Side-chain changes in an antibody Fv modelled against a DsrE-like protein

The target was a DsrE-like protein from Zymobacter, possibly a single domain of the full protein. Its binding site combined a helix bearing both nonpolar and acidic side chains with neighbouring loops and short stretches of strand. All structures and binding effects described here were predicted by computation, and none was measured.

Target sequence: MAATSLLITLNHAPHGSAWAREGLEVALVAASLDQSVTLLLAGDGVFVALRGQEAGPLGQKGTLRMLEGLEMYDIGPIQVDKASLKARGLSSDHLIEGCVMCDARALLSRHANILVF

Starting Fv: VH: EVQLVESGGALVQPGRSLRLSCAASGFIFSKNVMHWVRQAPGKGLEWVSGIRGNGGTKGYADSVKGRFTISRDNAKNSLYLQVNSLRAEDTALYYCVKFPLFWSIKKSGSPFNSYWGQGTLVTVSS VL: DIVMTQFPLSLPVTPGEPASISCRSSQSSLDDDISNRLDWYLQKPGQSPQLLIYLISKLASGVPDRFSGSGSGTDFTLKISRVEAEDVGVYYCMQRGREKTFGQGTRLEIK

Structure prediction before any mutation:
């Protein structure tokens, strides 16, 4: 059996749409129901993990509080697509501590349960 | 500043039970997954059990499943391990442990530090 | 069942010289929901373990930069660029998938 973790992929920035928030809500619910959850940030979703102040108050502030709520659920390191960071002129130094650079295609191929937001 | 203080270890006969306790201070206990790790005399480290911050999800090593129960009381900043049906191979120093978080949006309390108590000794001897 | 195997088990080193400790997992950490979830601990004589490195290569607070970690897949390495007397103890790798598993330990001694 492939990895049993639910892979939740965030492809959208925290501001300008509700996709990132909806993905994090699903992660919170899944974690609260004792599901193993892995977070993948790809495309514009890499902005979800940016350090510091950057987004409009609705988008970034809300998603950071949801990430804070997930800290206690033993969710593994946040997976961030390396190609997506590079394409946006970003590096790991721009991200919150604990993000891990990955190849999103490889990660997706190893999971049986994937939700994309 | 951070303290983890274990208690409840004793010399007991096989088949008996003990309740181990760990009092935590100096960090936000409820935000952290807590663990028990044991070390038999002269041997290496063995993870025993872990419990999520909200007390929901618990994990156990195969060697103790069905015999050991982890619990926590966040109002008292306390972690517990009920150890039942003890065997000679359960003889060990039992540590209360916080492993580093995998990630954090804030750095309050040094979330990437690991904290270990000094351990409480359980000796199981016939 | 993930087994972490350390190599060597005993490592005598002359002060000032480098040291290298290997850790191998019996399966990729990808099988345990993906992670670079490999940590290194040092247990000095008579003490509780202390964290040296987390997430394969990140130095814990207060750990000197003569310590470094690397690896991927199933193979991981801890290096000490110049061993000092205070580095004596037993080094453990530990994977933190859903189950947590320590290696059997590598005893580093000054020769």
């Amino acid at each position: 059996m492939a990895a049993t973790s639910l892979l939740i992929t965030l492809n959208h920035a925290p501001h300008g749409s509700a996709w990132a928030r909806e993905g994090l809500e699903v992660a919170l619910v899944a974690a609260s129901l004792d599901q193993s959850v892995t977070l993948l940030l790809a495309g514009d979703g890499v902005f979800v993990a940016l350090r510091g102040q950057e987004a409009g108050p609705l988008g970034q502030k809300g998603t950071l509080r949801m990430l804070e709520g997930l800290e206690m659920y033993d969710i593994g390191p946040i997976q961030v697509d390396k190609a997506s960071l590079k394409a946006r002129g970003l590096s790991s130094d721009h991200l919150i501590e604990g993000c891990v650079m990955c190849d999103a295609r490889a990660l997706l191929s190893r999971h049986a349960n994937i939700l994309v937001f | 500043e951070v303290q983890l203080v274990e208690s409840g270890g004793a010399l007991v006969q096989p088949g008996r039970s003990l309740r181990l306790s760990c009092a935590a201070s100096g960090f936000i206990f409820s935000k952290n997954v807590m663990h028990w790790v044991r070390q038999a005399p002269g041997k290496g480290l063995e993870w025993v059990s872990g419990i999520r911050g909200n007390g929901g999800t618990k994990g156990y090593a195969d060697s103790v499943k069905g015999r050991f129960t982890i619990s926590r009381d966040n109002a008292k900043n306390s972690l517990y391990l009920q150890v039942n049906s003890l065997r000679a191979e359960d003889t060990a120093l039992y540590y209360c442990v916080k492993f580093p978080l995998f990630w954090s949006i804030k750095k309050s309390g040094s979330p990437f530090n690991s904290y270990w108590g000094q351990g409480t000794l359980v000796t199981v001897s016939s | 069942d993930i087994v972490m195997t350390q190599f060597p088990l005993s490592l005598p080193v002359t002060p000032g010289e480098p040291a290298s400790i290997s850790c191998r997992s019996s399966q990729s950490s990808l099988d345990d929901d993906i992670s670079n979830r490999l940590d290194w601990y040092l247990q000095k004589p008579g003490q509780s373990p202390q964290l040296l490195i987390y997430l394969i290569s990140k130095l814990a607070s207060g750990v000197p930069d003569r310590f470094s970690g690397s690896g991927s897949g199933t193979d991981f390495t801890l290096k000490i660029s110049r061993v000092e007397a205070e580095d004596v103890g037993v080094y453990y790798c530990m994977q933190r998938g859903r189950e947590k598993t320590f290696g059997q330990g590598t005893r580093l001694e000054i020769k």

Numbering is sequential along each chain and follows no antibody scheme. Binder residues are marked VH or VL, and residues without a prefix belong to the target.

In the starting model, CDR-H3 lay across the helix carrying Leu67, Leu70 and Glu71, the loop from Asp74 to Pro77, and the loop around Glu97. CDR-H2 reached Asp34, Met72 and Tyr73, while CDR-L1 met Pro77 and Val100. Each mutant was built on and compared with the baseline, meaning the best design up to that point.

1. The VH F102Y mutant was predicted to be a worse binder than the baseline and was discarded. In CDR-H3, VH Phe102 had rested along Asp74, Ile75, Gly76 and Pro77, whereas tyrosine kept only the contact with Pro77. The two side chains differ by just a hydroxyl group, which suggested that this snug position had no room or no suitable partner for a polar tip.

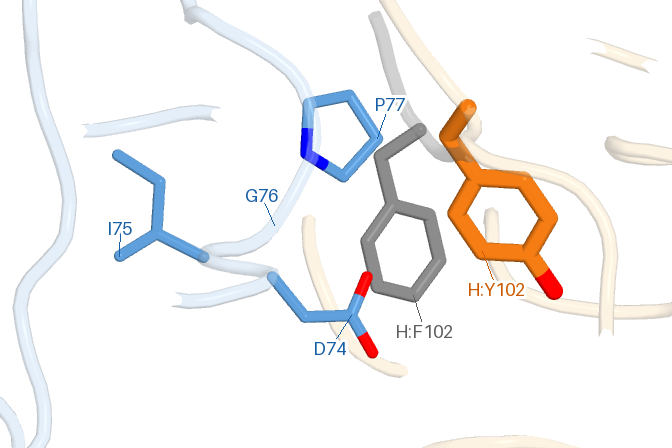
VH F102Y beside Asp74, Ile75, Gly76 and Pro77, with the old side chain in gray, the new one in orange and target residues in blue. Here and below, any dashes link polar atoms that lie close in one sampled model; some don't hold up in repeat predictions, and the text doesn't count them.

2. When VH R52Y was introduced, the modelled complex was tighter. The CDR-H2 arginine had hydrogen-bonded to the backbone of Ala31 and Tyr73 and leaned against Tyr73. Tyrosine stayed against Tyr73 but formed its hydrogen bond with Asp34. Elsewhere, VH Asn54 gained a hydrogen bond to Tyr73, VL Arg98 gained one to the Asp34 backbone, and VH Leu101 met Glu71. The stiffer aromatic side chain may have helped the surrounding loops settle. This mutant became the baseline.

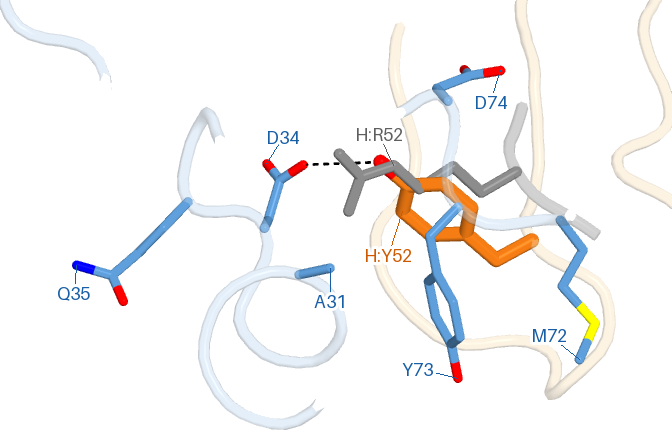
VH R52Y with Ala31, Asp34, Met72 and Tyr73 of the target.

3. The VL D31Y change left predicted affinity about as it was and was not kept. The CDR-L1 aspartate had only grazed Ala3, Thr4, Ser5 and Ser36, and tyrosine found no lasting contact. VH Tyr52 also lost its hydrogen bond to Asp34 without evident cost, so that bond alone probably did not explain the previous gain.

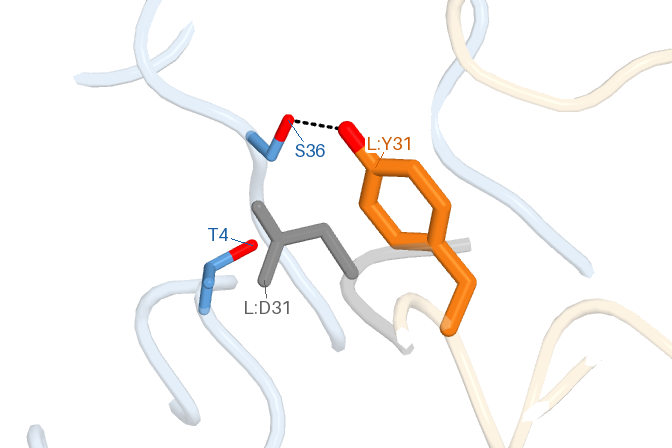
VL D31Y near Thr4 and Ser36, with the old binder superimposed on the new pose.

4. The computed outcome of VH F112Y was a less stable complex, and the baseline stood. Both rings lay against Glu97 from this CDR-H3 position, and tyrosine added a hydrogen bond to its backbone. However, VH Val33 lost contact with Met72, and VL Arg98 lost its bond to the Asp34 backbone. Satisfying the new hydroxyl may have shifted the Fv at the expense of other contacts.

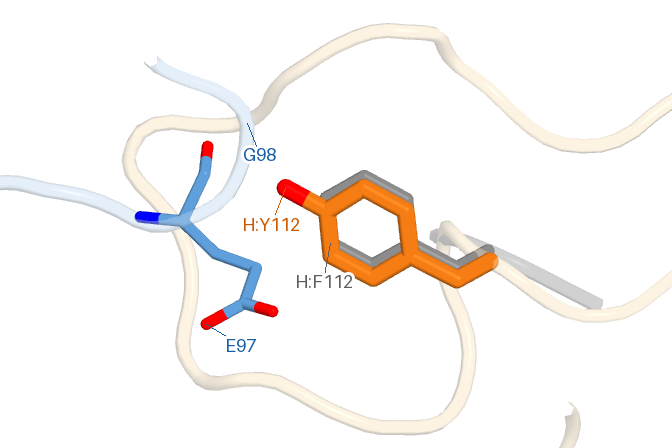
VH F112Y beside Glu97 and Gly98.

5. With VH F102Y made again, now alongside VH Tyr52, the Fv was expected to bind worse. As before, the ring gave up Asp74, Ile75 and Gly76 and retained Pro77. VL Arg37 gained a hydrogen bond to the Asp74 backbone, while VL Lys58 lost its salt bridge with Glu97. The same local loss in two backgrounds strengthened the inference that the hydroxyl fitted poorly, and phenylalanine stayed.

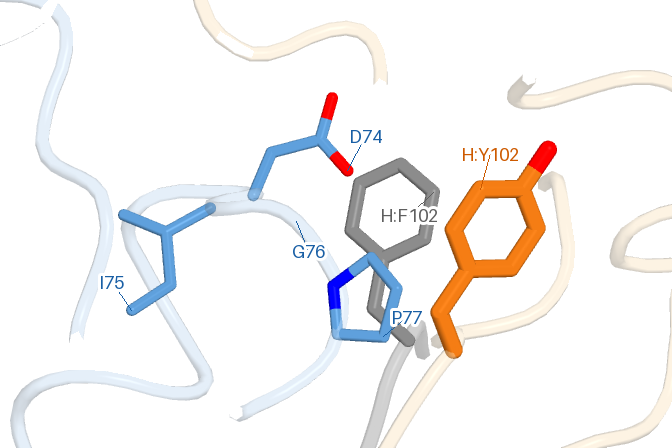
VH F102Y against the target loop from Asp74 to Pro77.

6. The VH I105V mutant looked, by prediction, like a better binder than the baseline and replaced it. Isoleucine and valine at this CDR-H3 position both touched Leu67 and Glu68 and made a backbone hydrogen bond to Glu71. The local contacts therefore did not explain the gain. Trimming one carbon may have allowed a small adjustment of the pose, since VH Asn54 now reached Met72 and VL Leu30 reached Arg110.

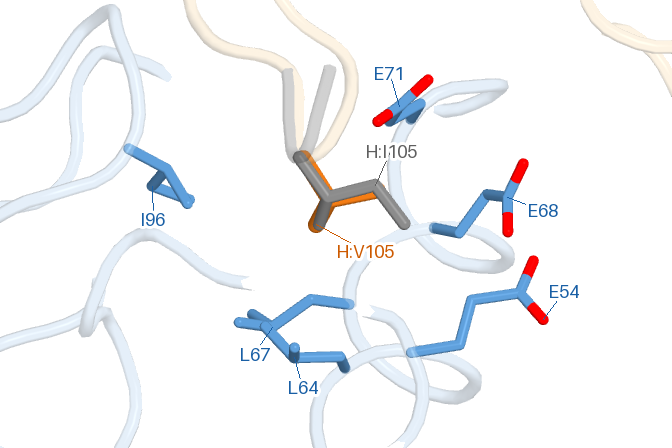
VH I105V with Leu64, Leu67, Glu68 and Glu71 of the target.

7. When VH L101F, VH K106L, VH S108A and VL L30H were introduced together, the predicted complex was far weaker. VH Phe101 kept the leucine's contact with Glu71 and added Leu70, but VH Trp103 lost its contact with Glu71 and its hydrogen bond to the Gly76 backbone. Replacing VH Lys106 removed a salt bridge with Glu68. Neither residue at VH position 108 engaged the target consistently, and VL His30 merely brushed Ala3 and Thr4, where leucine had rested on Ala3 and Arg110. The lost charge pair and crowding within CDR-H3 were plausible causes, although no single change could be blamed. None was carried forward.

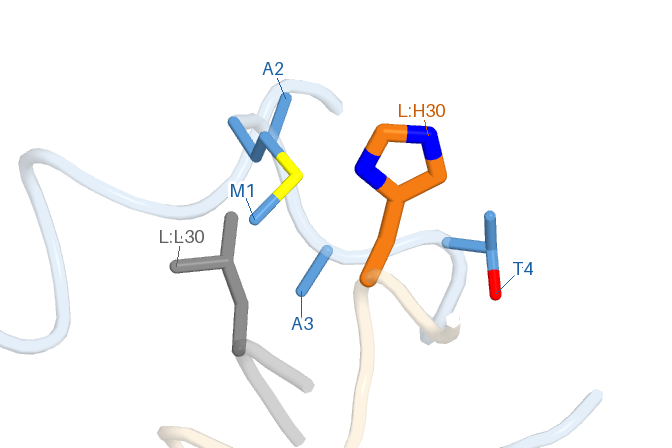
VL L30H near Met1, Ala2, Ala3 and Thr4, with the old binder superimposed on the new pose.

8. The VL N36D change made no appreciable difference to computed affinity and was dropped. Asparagine and aspartate are nearly the same shape, and each touched Val100 from CDR-L1. Nearby, VL Leu30 exchanged Arg110 for Met1. The position appeared indifferent to the added charge.

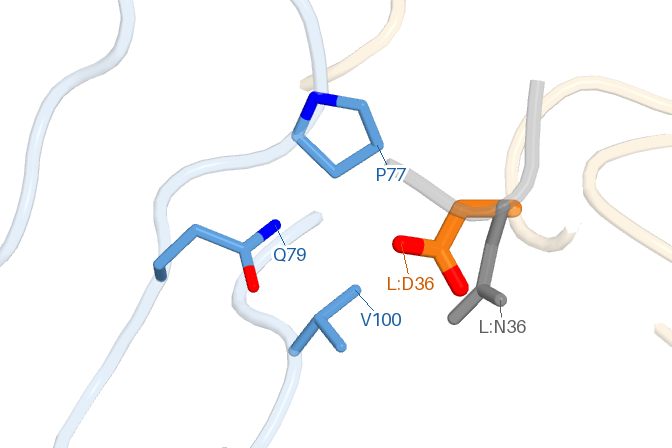
VL N36D with Pro77, Gln79 and Val100.

9. The outcome of VL K58Y was a complex of about the same predicted stability, so the baseline remained. This CDR-L2 lysine had paired with Glu97 in the starting model but no longer held any persistent contact, and tyrosine made none either. VH Ser104 lost its hydrogen bond to Glu71 with no apparent penalty.

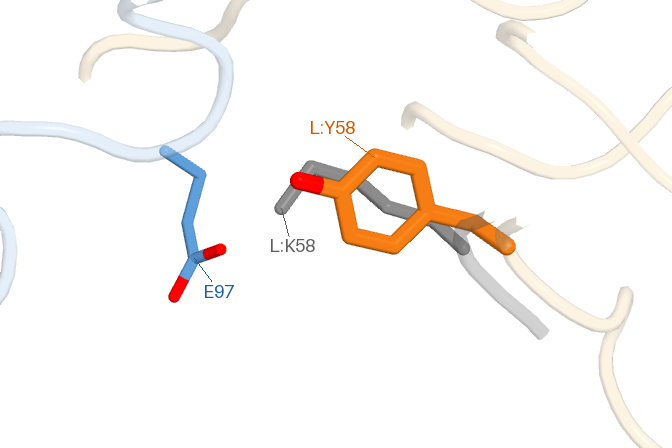
VL K58Y near Glu97.

10. With VH S104F made, the Fv was predicted to bind worse, and serine was retained. In CDR-H3, VH Ser104 had hydrogen-bonded to Glu71 through its side chain and to Glu97 backbone to backbone. Phenylalanine kept only the backbone link, and the neighbouring VH Trp103 rearranged its contacts with Leu67 and Ile75. Because mutant 9 had tolerated losing the Glu71 bond, the bulk of the ring was the likelier problem.

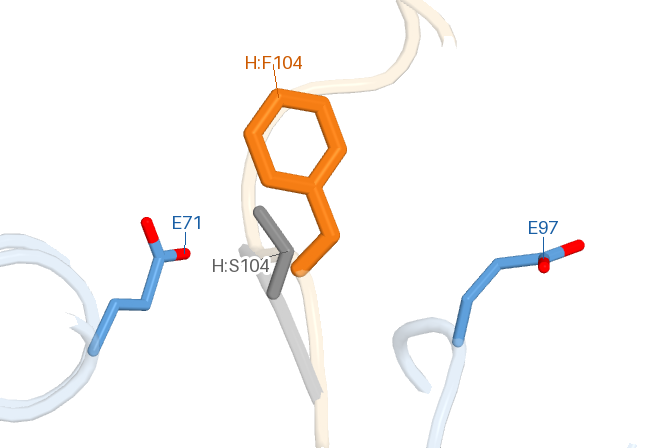
VH S104F with Glu71 and Glu97.

11. The mutant combining VH G53A, T57P, L101A and W103F was predicted to be a better binder than the baseline. In CDR-H2, VH Ala53 lay against Met72 in place of glycine's backbone hydrogen bond to it, and VH Pro57 rested on Asp34, which threonine had scarcely reached. In CDR-H3, VH Ala101 gave up leucine's contact with Glu71. VH Phe103 lost tryptophan's contact with Pro77 and its hydrogen bonds to the Ile75 and Gly76 backbone, but kept Leu67, Leu70, Glu71, Ile78 and Gly98 and added nonpolar contact with Ile75 and Ile96. VL Arg37 now bonded to the backbone of Asp74 and Gly76, while VH Lys31 traded its Glu68 salt bridge for contact with Met72. The smaller ring may have suited this largely hydrophobic pocket, but no change was tested alone. All four entered the baseline.

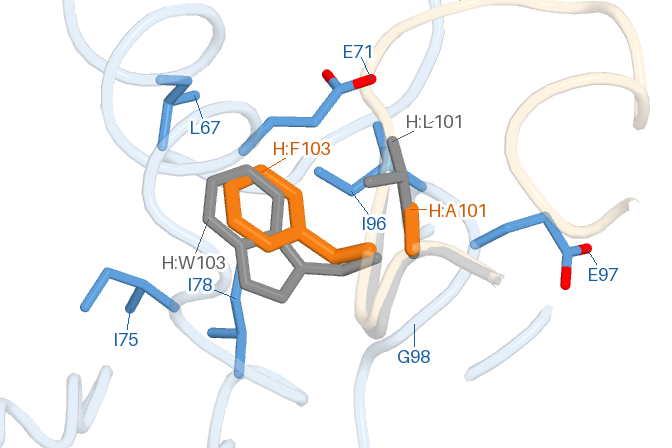
VH W103F and VH L101A with Leu67, Glu71, Ile75, Ile78 and Ile96.

12. When VL D32W was introduced, the modelled complex was essentially no tighter or weaker, and the change was set aside. The CDR-L1 aspartate had touched Leu107 and formed a salt bridge with Arg110, whereas tryptophan held on to nothing. The charge pair apparently contributed little, as is common when water can compete for both partners.

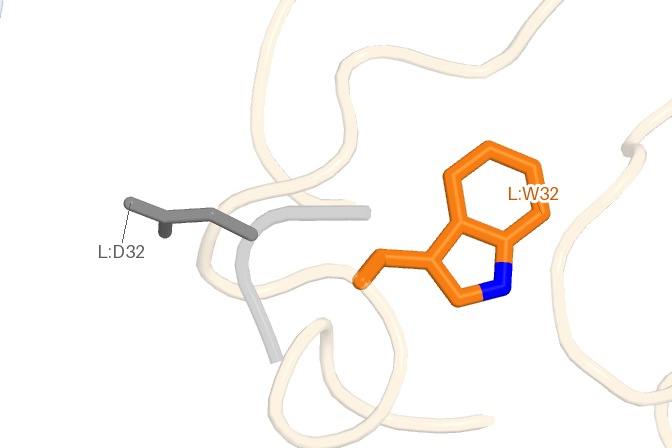
VL D32W with the old binder superimposed on the new pose and no target residue near enough to be drawn.

13. The VH S104W change greatly weakened predicted affinity and was rejected. Tryptophan lost both the serine's hydrogen bond to Glu71 and the backbone link to Glu97, which it now only skimmed. VH Phe103 also parted from Ile75, and VL Asn36 from Pro77. Together with mutant 10, this suggested that a large ring here displaced CDR-H3 from its seat.

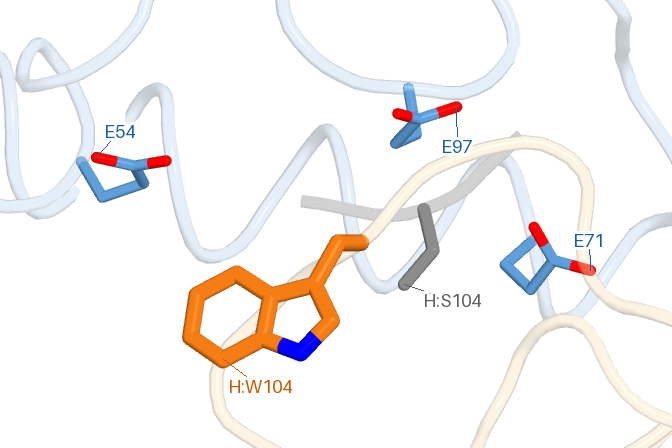
VH S104W with Glu54, Glu71 and Glu97.

14. The predicted outcome of VL D32E was a complex of roughly unchanged stability, and aspartate stayed. Glutamate preserved the charge, yet the longer side chain kept neither the Arg110 salt bridge nor the Leu107 contact. Two very different replacements had now shed these interactions without a clear cost.

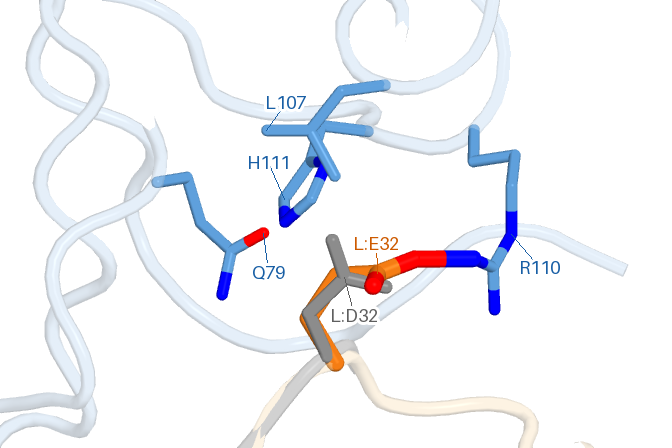
VL D32E with Gln79, Leu107, Arg110 and His111.

15. With VH F102D made, the Fv was expected to bind the target less well, and the baseline held. Aspartate still touched Gly76 and Pro77 and hydrogen-bonded to the Gly76 backbone, a partner that VL Arg37 lost. It gave up the ring's fit against Asp74 and Ile75 and placed a negative charge close to Asp74. Repulsion and lost nonpolar surface probably outweighed the new bond. Like tyrosine, it was more polar than phenylalanine and covered less of the loop.

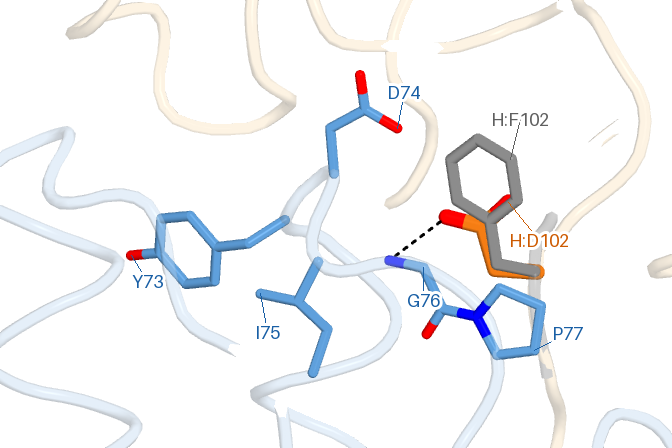
VH F102D beside the target segment from Tyr73 to Pro77.

16. The VH F103L mutant looked, in the prediction, like a worse binder than the baseline and was not adopted. Leucine reached Leu70, Ile78 and Gly98 but missed Leu67, Glu71, Ile75 and Ile96, all of which phenylalanine had touched. VH Ser104 also lost its bond to Glu71. Hydrophobic character alone seemed insufficient without the size to fill the pocket.

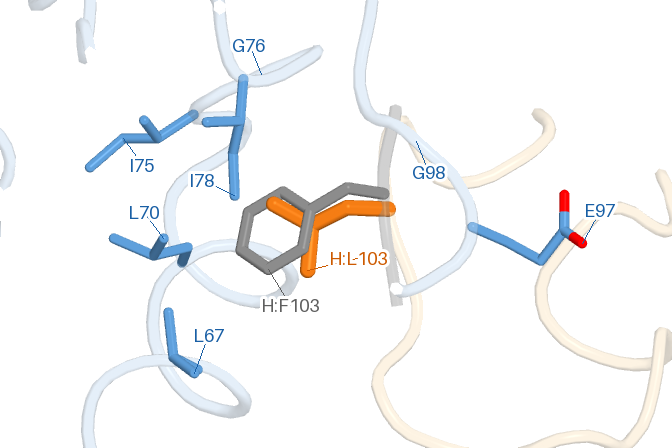
VH F103L among Leu67, Leu70, Ile75, Ile78 and Gly98.

17. When VH P111R was introduced, the computed complex was about as tight as before, and proline was kept. The CDR-H3 proline had only glanced against Glu71, whereas arginine formed a salt bridge with it. VH Val105 gained a backbone hydrogen bond to Glu71 as VH Ser104 lost its own bond to that residue. The glutamate may simply have exchanged partners for little net benefit.

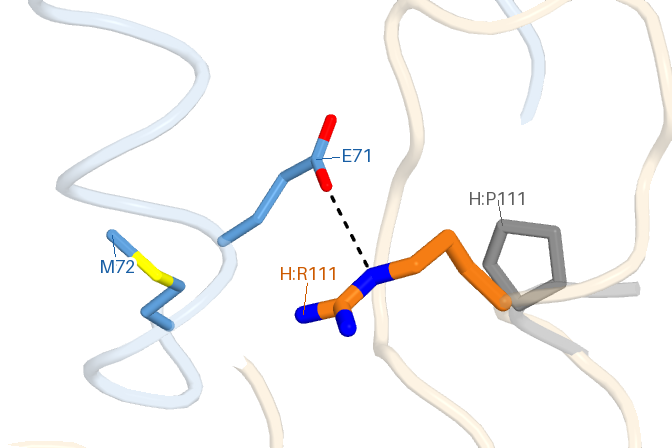
VH P111R beside Glu71 and Met72.

The best design overall was mutant 11, which carried VH R52Y, G53A, T57P, L101A, W103F and I105V with an unaltered VL. It was predicted to bind far better than the starting Fv, and its interface was modelled with confidence.

Final Fv: VH: EVQLVESGGALVQPGRSLRLSCAASGFIFSKNVMHWVRQAPGKGLEWVSGIYANGGPKGYADSVKGRFTISRDNAKNSLYLQVNSLRAEDTALYYCVKFPAFFSVKKSGSPFNSYWGQGTLVTVSS VL: DIVMTQFPLSLPVTPGEPASISCRSSQSSLDDDISNRLDWYLQKPGQSPQLLIYLISKLASGVPDRFSGSGSGTDFTLKISRVEAEDVGVYYCMQRGREKTFGQGTRLEIK

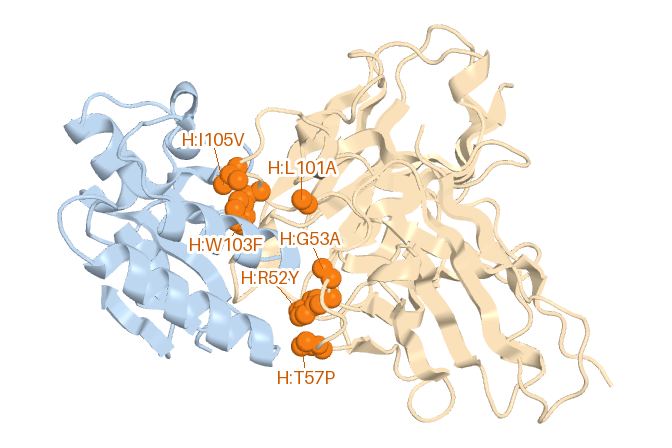
The whole final complex, with the target in pale blue, the binder in pale orange and the side chains that differ from the start as orange spheres.

Taken together, the predictions favored an interface centred on VH positions 102 to 105. VH position 102 did best with phenylalanine along the Asp74 to Pro77 loop, and worse with a hydroxyl-bearing ring or a negative charge. VH position 103 called for an aromatic ring in the pocket lined by Leu67, Leu70, Ile75, Ile78 and Ile96, which leucine seemed to underfill. At VH position 104, small, polar serine was preferred to either bulky aromatic residue, and at VH position 105 valine was preferred to isoleucine. In CDR-H2, VH Tyr52 was favored over arginine beside Asp34 and Tyr73, while VH Ala53 and VH Pro57, like VH Ala101 in CDR-H3, were supported only as part of a group.

VL added contacts around this core, including hydrogen bonds from VL Asp31 to Thr4 and Ser5, from VL Arg37 to the Asp74 and Gly76 backbone, and from VL Arg98 to Asp34 and Ser36. Even so, the single changes tried at VL positions 31, 32, 36 and 58 were all about neutral. An extra hydrogen bond or salt bridge was no reliable route to higher predicted affinity, and the models favored keeping the close fit of CDR-H3 while avoiding added polarity at VH Phe102 and VH Phe112 or added bulk at VH Ser104.